# Changes to an antibody Fv against an N-acetyltransferase domain-containing protein

The target was an N-acetyltransferase domain-containing protein from Eubacteriales.

Target sequence: MECIIEKNPSEYTINQIVSIAHDYTKDYFTTNVPEDTRIDLMFQRTIYLKKQEEIISFINFTCMDGTLQIMLMATKRTYGNRGYGKKLMLNFFEHIRQLGFSQVEVYTVPPKSKPIYKATLDFYKYMGFEIIKEYTELWESGAIQLRANI

Starting Fv, numbered sequentially along each chain: VH: QVQLQQSGPGLVKPSQTLSLTCGISGDSISSTPRAWNWLRQSPSRGLEWLGRTYYFDGWINDYAVSMKSRITINPDTSRNQFSLQLNSVTPEDTAVYYCARFLRIFINGEAKYYPVWGRGTLVTVSS VL: QSVLTQPPSASGTPGQRVTISCSGSSSNIGLFGVNWYQQVPGKPPKLLIYYNNNRPSGVSDRFSGSKSGTSASLAISGLQSEDEADYYCEARGRSGNPYVFGGGTKLTVL

In silico complex, binder last:
């Protein structure tokens, strides 16, 4: 199991990450997410866990305008609930700490809007993220802003 | 609702300092991931970004290369506002000046962008 | 000289489709998303399109955006007299200039 950090990943790597994101359009992600992810990986950084040639879990992140954000995170569904999300997040925290960041943010869908996201919110809280603000009026689904101090 | 209220003099003499203030209501200047910008617009130059300030583990300022030698942008957390100072103005600095909040986030891989603009302040530089 | 190049003017008649081009380079449009603004005289710019092809809440689906290589395009279908305005493209630039703008296109509805 390798943890790899890339800014300009290969097309092979991008295709695997996009395939994972596509599988989640059944229940979590909107239909735009796979194409948006492909475009984002041309410009943004990714950190992922790889077993031989198979990508298991990934975090795409950006420091757009100096603000460090997780853009998208997913673990391949067949590897769910086996601690890979935690392992990846801990490696991510170490990586961004080495880059000199002391904070990272993520936005997610409120469980009120879509109950399946309760597990996502609980995972971020388990990893040390705290709720900073809830947006109920600006976007159709709303958003929860979370921050972790690292 | 977030609103930006601009204030400052509309007439400035050449070689003096242009000073404007942007008050913020419905948001906090120290909130992330907001960027607090100054821009200007004139018939001859169009829309032009001047600089920004934002908070992310401390205050960070970015200025357009062309403006670096003359521009200062200061946040004021106690008044929830930010200012523009442009030194040594000439008639070419005559423009409508805008403050703007640029907010860009990603929600599960979807980019969201919510700019809020002030109403603009015409500043005339005249001898 | 704006970093992004737009035609200075465009025109159409009501009901027509009009496109406005925006040409950049590999250091801005070629790498980053493109935003489009509408500006009615006397008012601040209003966001029409962000990140190439997304419409904010409240923007008519008559407006659409696209990007190909180092160029972007705003399309306005079913042209209406209210669409008469200035239109600006904007993209992130590299190296210390996070926002670069086109010179603007004045759209006239005949």
């Amino acid at each position: 199991m390798e943890c790899i950090i890339e800014k300009n990943p290969s097309e092979y790597t991008i295709n695997q990450i996009v395939s994972i994101a596509h599988d989640y359009t059944k229940d979590y992600f909107t239909t735009n997410v796979p194409e948006d992810t492909r475009i984002d990986l041309m410009f943004q950084r990714t950190i992922y866990l790889k077993k031989q040639e198979e990508i298991i879990s990934f975090i795409n992140f950006t420091c757009m305008d100096g603000t460090l954000q997780i853009m998208l995170m997913a673990t391949k569904r067949t590897y769910g609930n086996r601690g890979y999300g935690k392992k990846l997040m801990l490696n991510f925290f170490e990586h961004i700490r080495q880059l000199g960041f002391s904070q990272v943010e993520v936005y997610t869908v409120p469980p009120k809007s879509k109950p399946i996201y309760k597990a996502t919110l609980d995972f971020y809280k388990y990893m040390g993220f705290e709720i900073i603000k809830e947006y109920t009026e600006l976007w159709e689904s709303g958003a929860i802003q979370l921050r972790a101090n690292i | 609702q977030v609103q930006l209220q601009q204030s400052g003099p509309g007439l400035v003499k050449p070689s003096q300092t242009l000073s404007l203030t942007c008050g913020i209501s419905g948001d906090s200047i120290s909130s992330t991931p907001r960027a607090w910008n100054w821009l200007r617009q004139s018939p001859s130059r169009g829309l032009e970004w001047l600089g920004r300030t934002y908070y992310f583990d401390g205050w960070i300022n970015d200025y357009a290369v062309s403006m670096k030698s003359r521009i200062t942008i200061n946040p004021d957390t106690s008044r929830n506002q930010f200012s523009l100072q442009l030194n040594s103005v000439t008639p070419e600095d005559t423009a409508v000046y805008y403050c703007a909040r640029f907010l860009r986030i990603f929600i599960n891989g979807e980019a969201k962008y919510y700019p809020v603009w002030g109403r603009g302040t015409l500043v005339t530089v005249s001898s | 000289q704006s970093v992004l190049t737009q035609p200075p003017s465009a025109s159409g008649t009501p009901g027509q489709r009009v496109t406005i081009s925006c040409s950049g380079s590999s250091s801005n449009i070629g790498l980053f998303g493109v935003n489009w603004y509408q500006q009615v005289p006397g008012k601040p710019p209003k966001l029409l399109i962000y990140y190439n092809n997304n419409r904010p809440s409240g923007v008519s689906d008559r407006f659409s955006g696209s990007k190909s290589g180092t160029s972007a395009s705003l399309a306005i279908s079913g042209l209406q007299s209210e669409d008469e305005a200035d239109y600006y493209c904007e993209a992130r630039g590299r190296s210390g200039n996070p926002y670069v703008f086109g010179g603007g296109t004045k759209l006239t509805v005949l």

All structures and effects of sequence changes were inferred from computed predictions rather than measured.

Variant 1. Heavy-chain F56→S replaced a CDR-H2 ring that lay against target G66, T67, L68, F101 and Q103. The change was predicted to enhance affinity over the starting design, and the variant became the incumbent, the best design so far. The serine hydrogen-bonded to the backbone of target G66, suggesting that this loop suited a small polar partner better than a bulky ring.

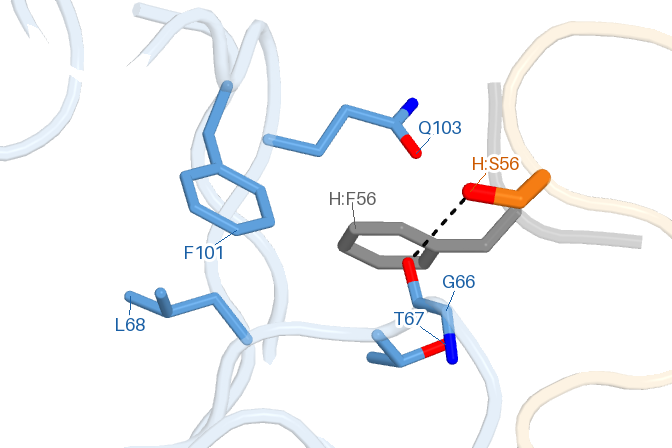
Heavy-chain F56→S beside target G66, T67 and F101, with the old side chain gray, the new one orange and target residues blue. Here and below, any dashes link polar atoms that lie close in one sampled model; only those that persist from model to model count as bonds in the text.

Variant 2. Heavy-chain L103→F in CDR-H3 accompanied light-chain L31→I in CDR-L1. The first leucine had grazed target L138, and the backbone of the second had hydrogen-bonded to target Q44. For predicted binding the pair was beneficial, and both were kept. The phenylalanine packed against target L138, while the isoleucine brushed target F43. Fuller hydrophobic contact was a plausible cause, though neither change was tested alone.

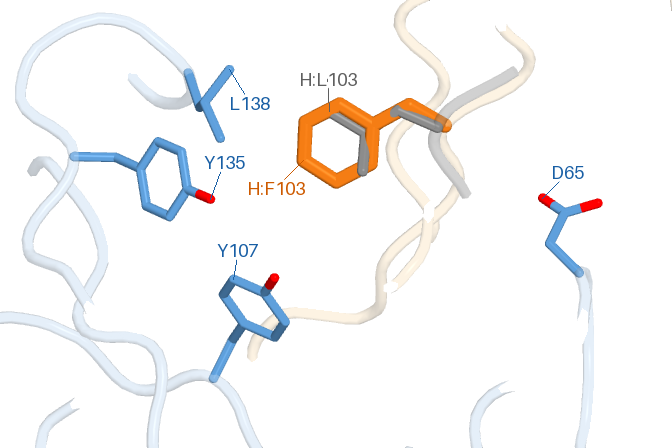
Heavy-chain L103→F with target Y107, Y135 and L138.

Variant 3. Heavy-chain T32→S and F106→I altered a CDR-H1 threonine hydrogen-bonded to target E105 and R147, and a CDR-H3 ring resting on target T62, M64 and M71. The variant was expected to bind more loosely than the incumbent and was dropped. The serine side chain bonded to target T67 instead, and the isoleucine did not reach target T62. Either loss could have mattered.

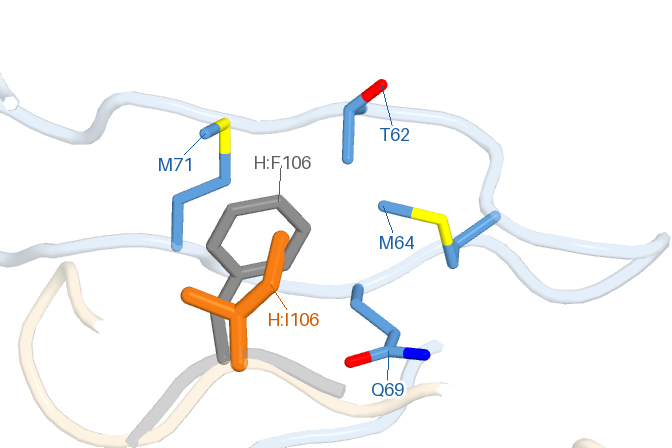
Heavy-chain F106→I with target T62, M64, Q69 and M71.

Variant 4. Heavy-chain N108→F and Y114→M both fell in CDR-H3. The asparagine had touched target F29 and hydrogen-bonded to Y117, while the tyrosine had packed against target L138 and bonded to its backbone. Modelled affinity fell far below the incumbent's. The Fv adopted a different pose, with the phenylalanine against target V18 and H22 and the methionine lacking a steady partner. The lost hydrogen bonds may have helped locate the loop.

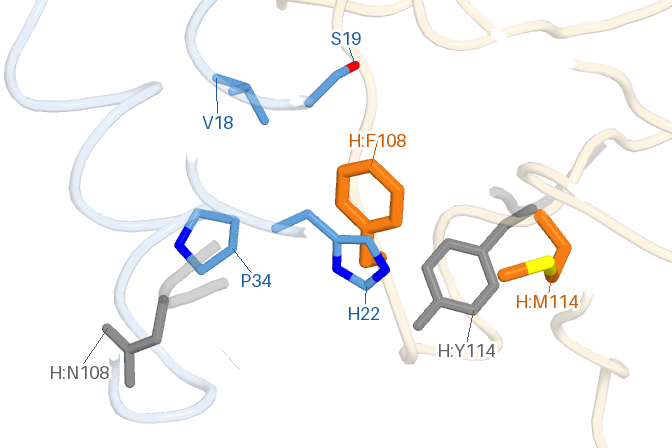
Heavy-chain N108→F and Y114→M, with the earlier binder overlaid on the variant's pose, near target V18, S19, H22 and P34.

Variant 5. Heavy-chain I107→P in CDR-H3 was paired with light-chain Y99→H in CDR-L3. The isoleucine had lain against target Y107 and W139, and the tyrosine had hydrogen-bonded to target D65. Predicted binding was greatly weakened relative to the incumbent. The pose changed, and neither new residue held a steady contact. Proline may have distorted the loop, although the histidine could also have contributed.

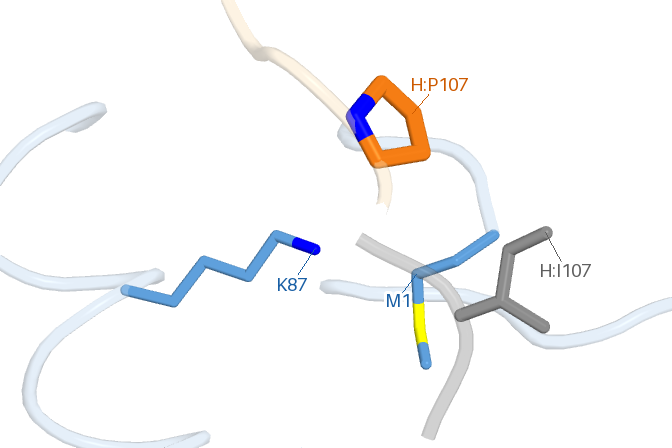
Heavy-chain I107→P, with the earlier binder overlaid on the variant's pose, near target M1 and K87.

Variant 6. Heavy-chain R104→D reversed the charge of a CDR-H3 residue that touched target M64 and formed a salt bridge with D65. The change was computed to reduce affinity and was not kept. The aspartate preserved the contact with target M64 and a backbone hydrogen bond to Q69, but placed negative charge beside D65. Trading attraction for repulsion probably explained the decline.

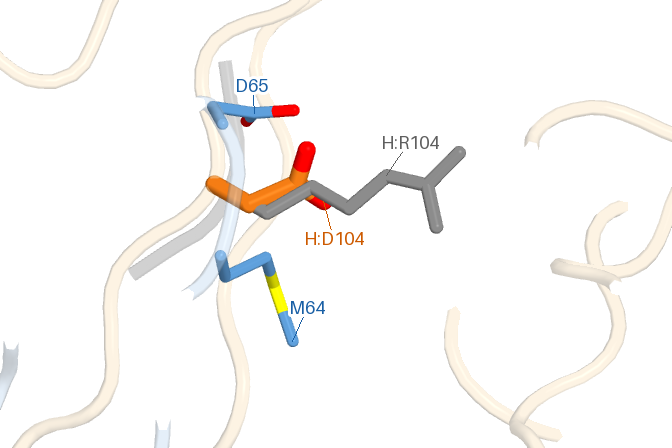
Heavy-chain R104→D with target M64 and D65.

Variant 7. Heavy-chain I105→P and K112→R changed CDR-H3 residues that rested on target Y107 and W139, respectively. For predicted binding the pair was strongly detrimental. Both contacts survived, but the pose shifted and heavy-chain R104 lost its backbone hydrogen bond to target Q69. The restricted backbone of proline may have displaced its neighbour, though its effect was not isolated.

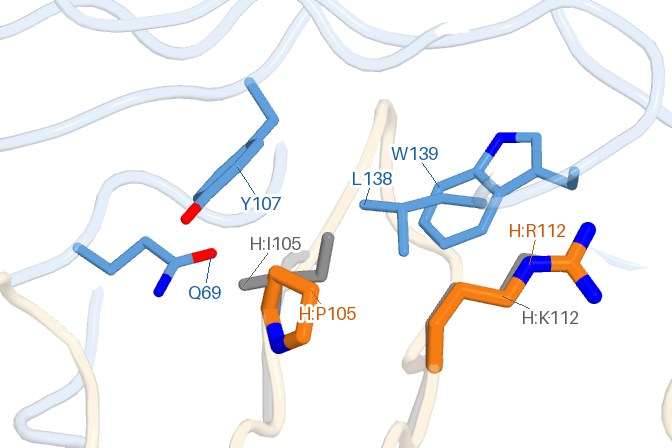
Heavy-chain I105→P and K112→R with target Q69, Y107, L138 and W139.

Variant 8. Heavy-chain I105→E put a charge where isoleucine had met target Y107, and heavy-chain Y114→F removed the hydroxyl bonded to the backbone of target L138. The variant was expected to bind far more loosely than the incumbent. No reliable pose emerged, so contacts could not explain the result. Burying a carboxylate and losing a hydrogen bond were both possible costs.

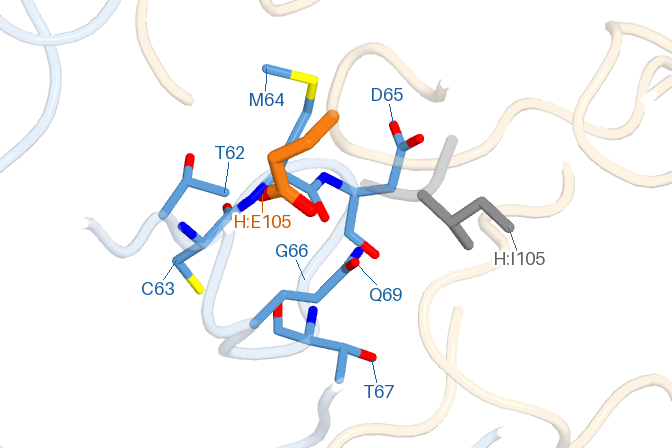
Heavy-chain I105→E, overlaid on the incumbent's pose, near target T62 through T67 and Q69.

Variant 9. Heavy-chain P33→L, A111→R and Y114→S came together. The CDR-H1 proline had touched target T67 and Y107, the CDR-H3 alanine had no steady partner, and the tyrosine had engaged target L138. Modelled affinity rose, and all three entered the incumbent. The leucine kept the proline's partners, the serine still touched target L138, and the arginine formed salt bridges with D36 and D40 on a target helix. This charge pairing may have outweighed hydrogen bonds lost at heavy-chain positions 32 and 114, but credit could not be divided.

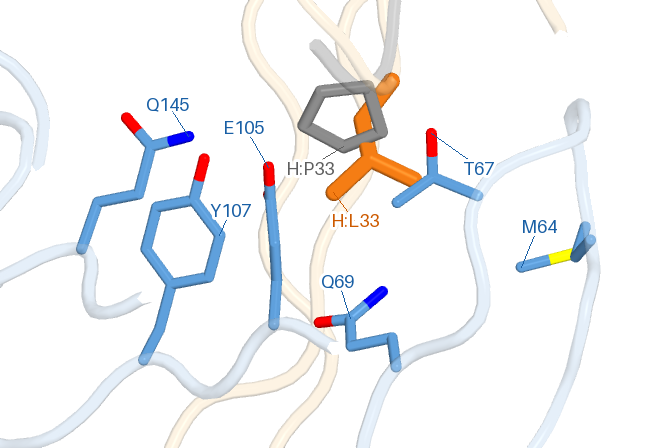
Heavy-chain P33→L with target T67, E105 and Y107.

Variant 10. Heavy-chain S56→E was combined with light-chain S57→I in CDR-L2. The first serine had bonded to the backbone of target G66, and the second had skimmed target E140. Predicted binding weakened, and the incumbent stood. The isoleucine gained packing against target L138, W139 and E140, but the glutamate met target G66 without a hydrogen bond. Losing the small donor may have cost more than the packing returned.

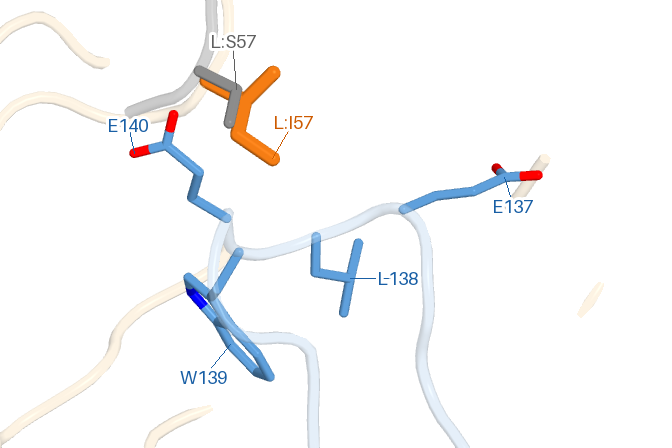
Light-chain S57→I with target E137, L138, W139 and E140.

Variant 11. Heavy-chain I107→L and Y113→I altered CDR-H3, where the isoleucine had fitted against target Y107, T108 and A143 and the tyrosine had only grazed target W139. Together they were predicted to reduce affinity sharply. The Fv could not be placed with confidence, leaving the cause uncertain. Both replacements were hydrophobic, so side-chain shape may have mattered.

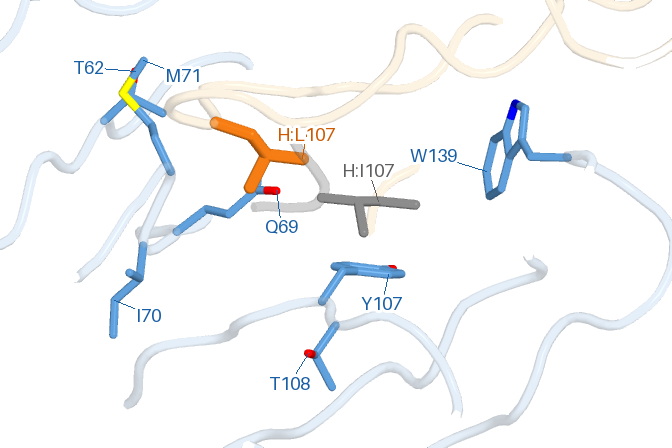
Heavy-chain I107→L, overlaid on the incumbent's pose, near target M71, Y107, T108 and W139.

Variant 12. Heavy-chain R34→L and F106→S accompanied light-chain N54→S. The CDR-H1 arginine had hydrogen-bonded to target Y135 close to K133, the ring had covered target T62, M64, Q69 and M71, and the CDR-L2 asparagine had brushed target N32. For computed binding the combination was highly detrimental. There was no dependable pose to inspect. Loss of the ring's broad packing was a plausible but unproven cause.

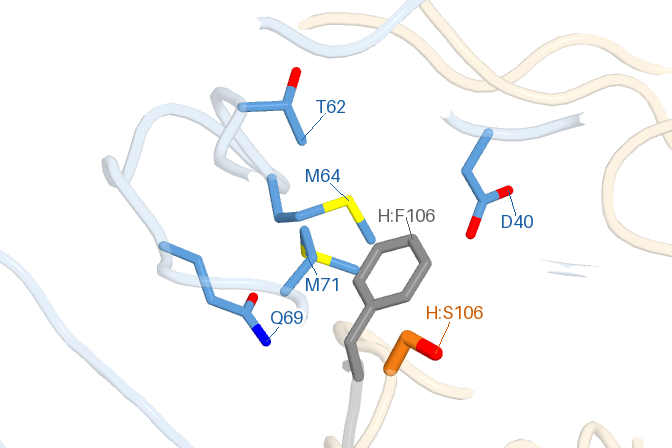
Heavy-chain F106→S with target T62, M64, Q69 and M71.

Variant 13. Heavy-chain S114→K and the light-chain reversion I31→L changed residues lying against target L138 and F43, respectively. The variant was expected to bind more loosely than the incumbent and was set aside. The leucine still met target F43, whereas the lysine only skimmed target E137 and L138. A long charged side chain may have fitted poorly there, though the reversion could have shared responsibility.

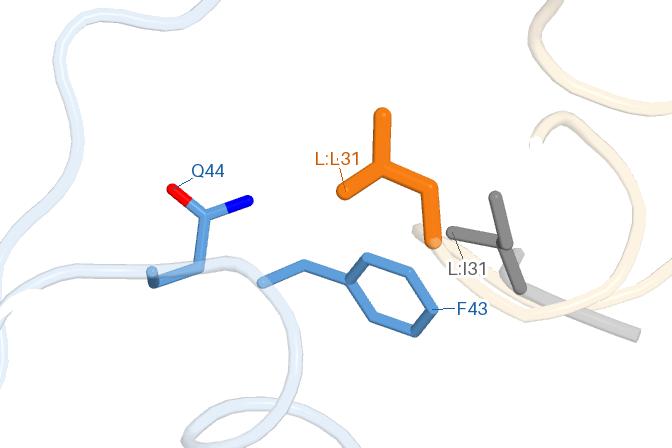
Light-chain I31→L with target F43 and Q44.

Variant 14. Light-chain N54→R lengthened a side chain that had scarcely reached target N32. Modelled affinity stayed about level, and the incumbent remained. The arginine packed against target N32 and formed a salt bridge with D36, while heavy-chain R111 lost its packing on that aspartate. The arginines may have competed for one partner, offsetting the gain.

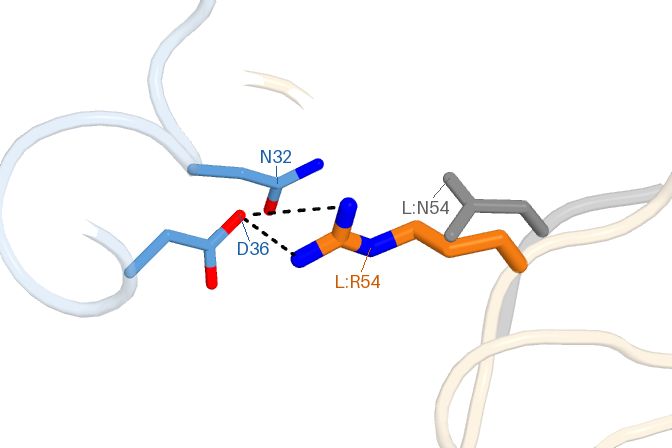
Light-chain N54→R with target N32 and D36.

Variant 15. Heavy-chain F106→I, now alone, replaced the ring spanning target T62, M64, Q69 and M71. Predicted binding was weakened relative to the incumbent. The isoleucine retained target M64 and M71 and the backbone hydrogen bond to Q69, but no longer packed against T62 or Q69. This surface apparently favored a broad ring over a smaller branched side chain.

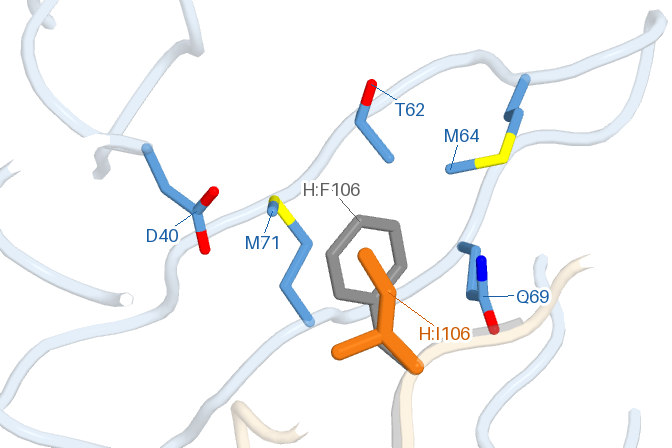
Heavy-chain F106→I with target D40, T62, M64, Q69 and M71.

Variant 16. Heavy-chain Y113→K replaced the tyrosine that made only glancing contact with target W139. The change was predicted to reduce affinity greatly, and no trustworthy pose was found. So slight a contact could not explain the loss. The tyrosine may instead have supported the shape of CDR-H3, a reading that also fitted variant 11.

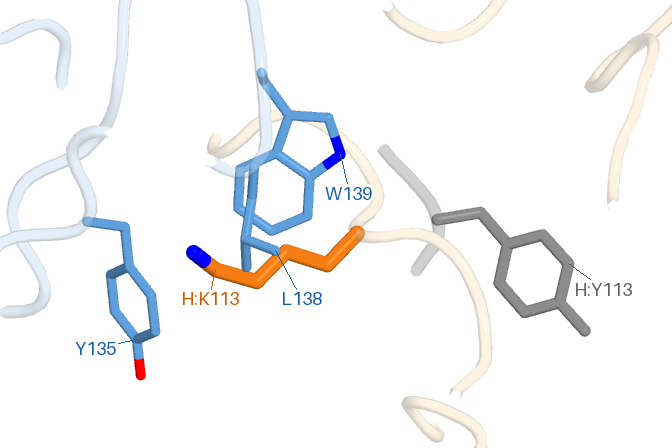
Heavy-chain Y113→K, overlaid on the incumbent's pose, near target Y135, L138 and W139.

Variant 17. Heavy-chain R34→Q was paired with light-chain P98→T in CDR-L3. The arginine had bonded to target Y135 while lying near the like charge of K133, and the proline had no steady target contact. For predicted binding the pair was beneficial, and both were kept. The glutamine preserved the hydrogen bond, heavy-chain D27 gained a salt bridge with target K133, and the threonine found no steady partner. Relief of repulsion was the likely reason, though an indirect effect of the threonine was not excluded.

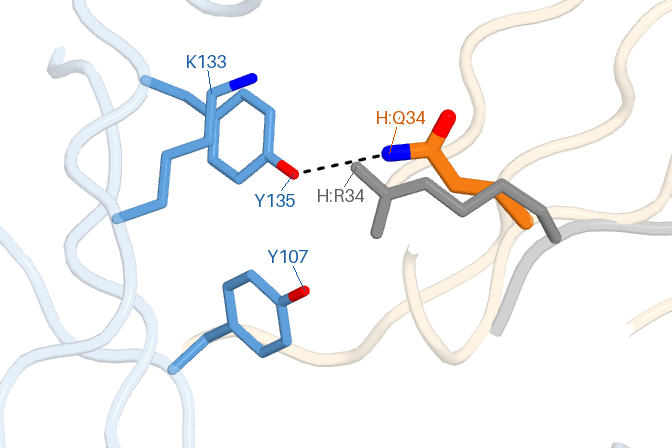
Heavy-chain R34→Q with target Y107, K133 and Y135.

Variant 17 was the best design overall, with a confidently modelled interface and predicted binding far better than at the start. It carried heavy-chain P33→L, R34→Q, F56→S, L103→F, A111→R and Y114→S, together with light-chain L31→I and P98→T.

Final sequence: VH: QVQLQQSGPGLVKPSQTLSLTCGISGDSISSTLQAWNWLRQSPSRGLEWLGRTYYSDGWINDYAVSMKSRITINPDTSRNQFSLQLNSVTPEDTAVYYCARFFRIFINGERKYSPVWGRGTLVTVSS VL: QSVLTQPPSASGTPGQRVTISCSGSSSNIGIFGVNWYQQVPGKPPKLLIYYNNNRPSGVSDRFSGSKSGTSASLAISGLQSEDEADYYCEARGRSGNTYVFGGGTKLTVL

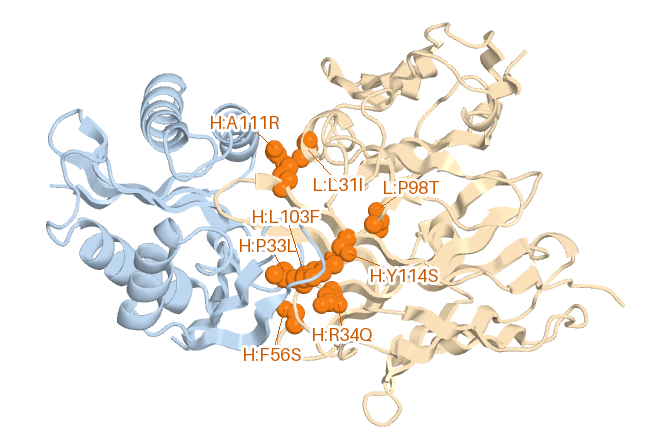
The whole final complex, with the target pale blue, the binder pale orange and side chains that differ from the start as orange spheres.

The predictions favored an interface carried by CDR-H3. Heavy-chain F103, I105 and I107 supplied hydrophobic packing around target Y107 and W139, and heavy-chain F106 laid an aromatic ring across target T62, Q69 and M71. Hydrogen bonds joined heavy-chain N108 to target Y117, and the loop's backbone to target Q69 and M71.

Around this core, the favored designs matched the target's charges. Heavy-chain R111 faced target D36 and D40, heavy-chain R52 and light-chain R92 paired with target D65, and neutral heavy-chain Q34 replaced a positive charge near target K133. A small hydrogen-bond donor suited heavy-chain position 56, beside target G66.

In the heavy chain, the predictions argued against an acid at 104, a smaller side chain at 106 and loss of the tyrosine at 113. On the less certain evidence of combined changes, they also disfavored replacing the isoleucines at 105 and 107, whether by proline or otherwise, and placing a bulky ring at 108.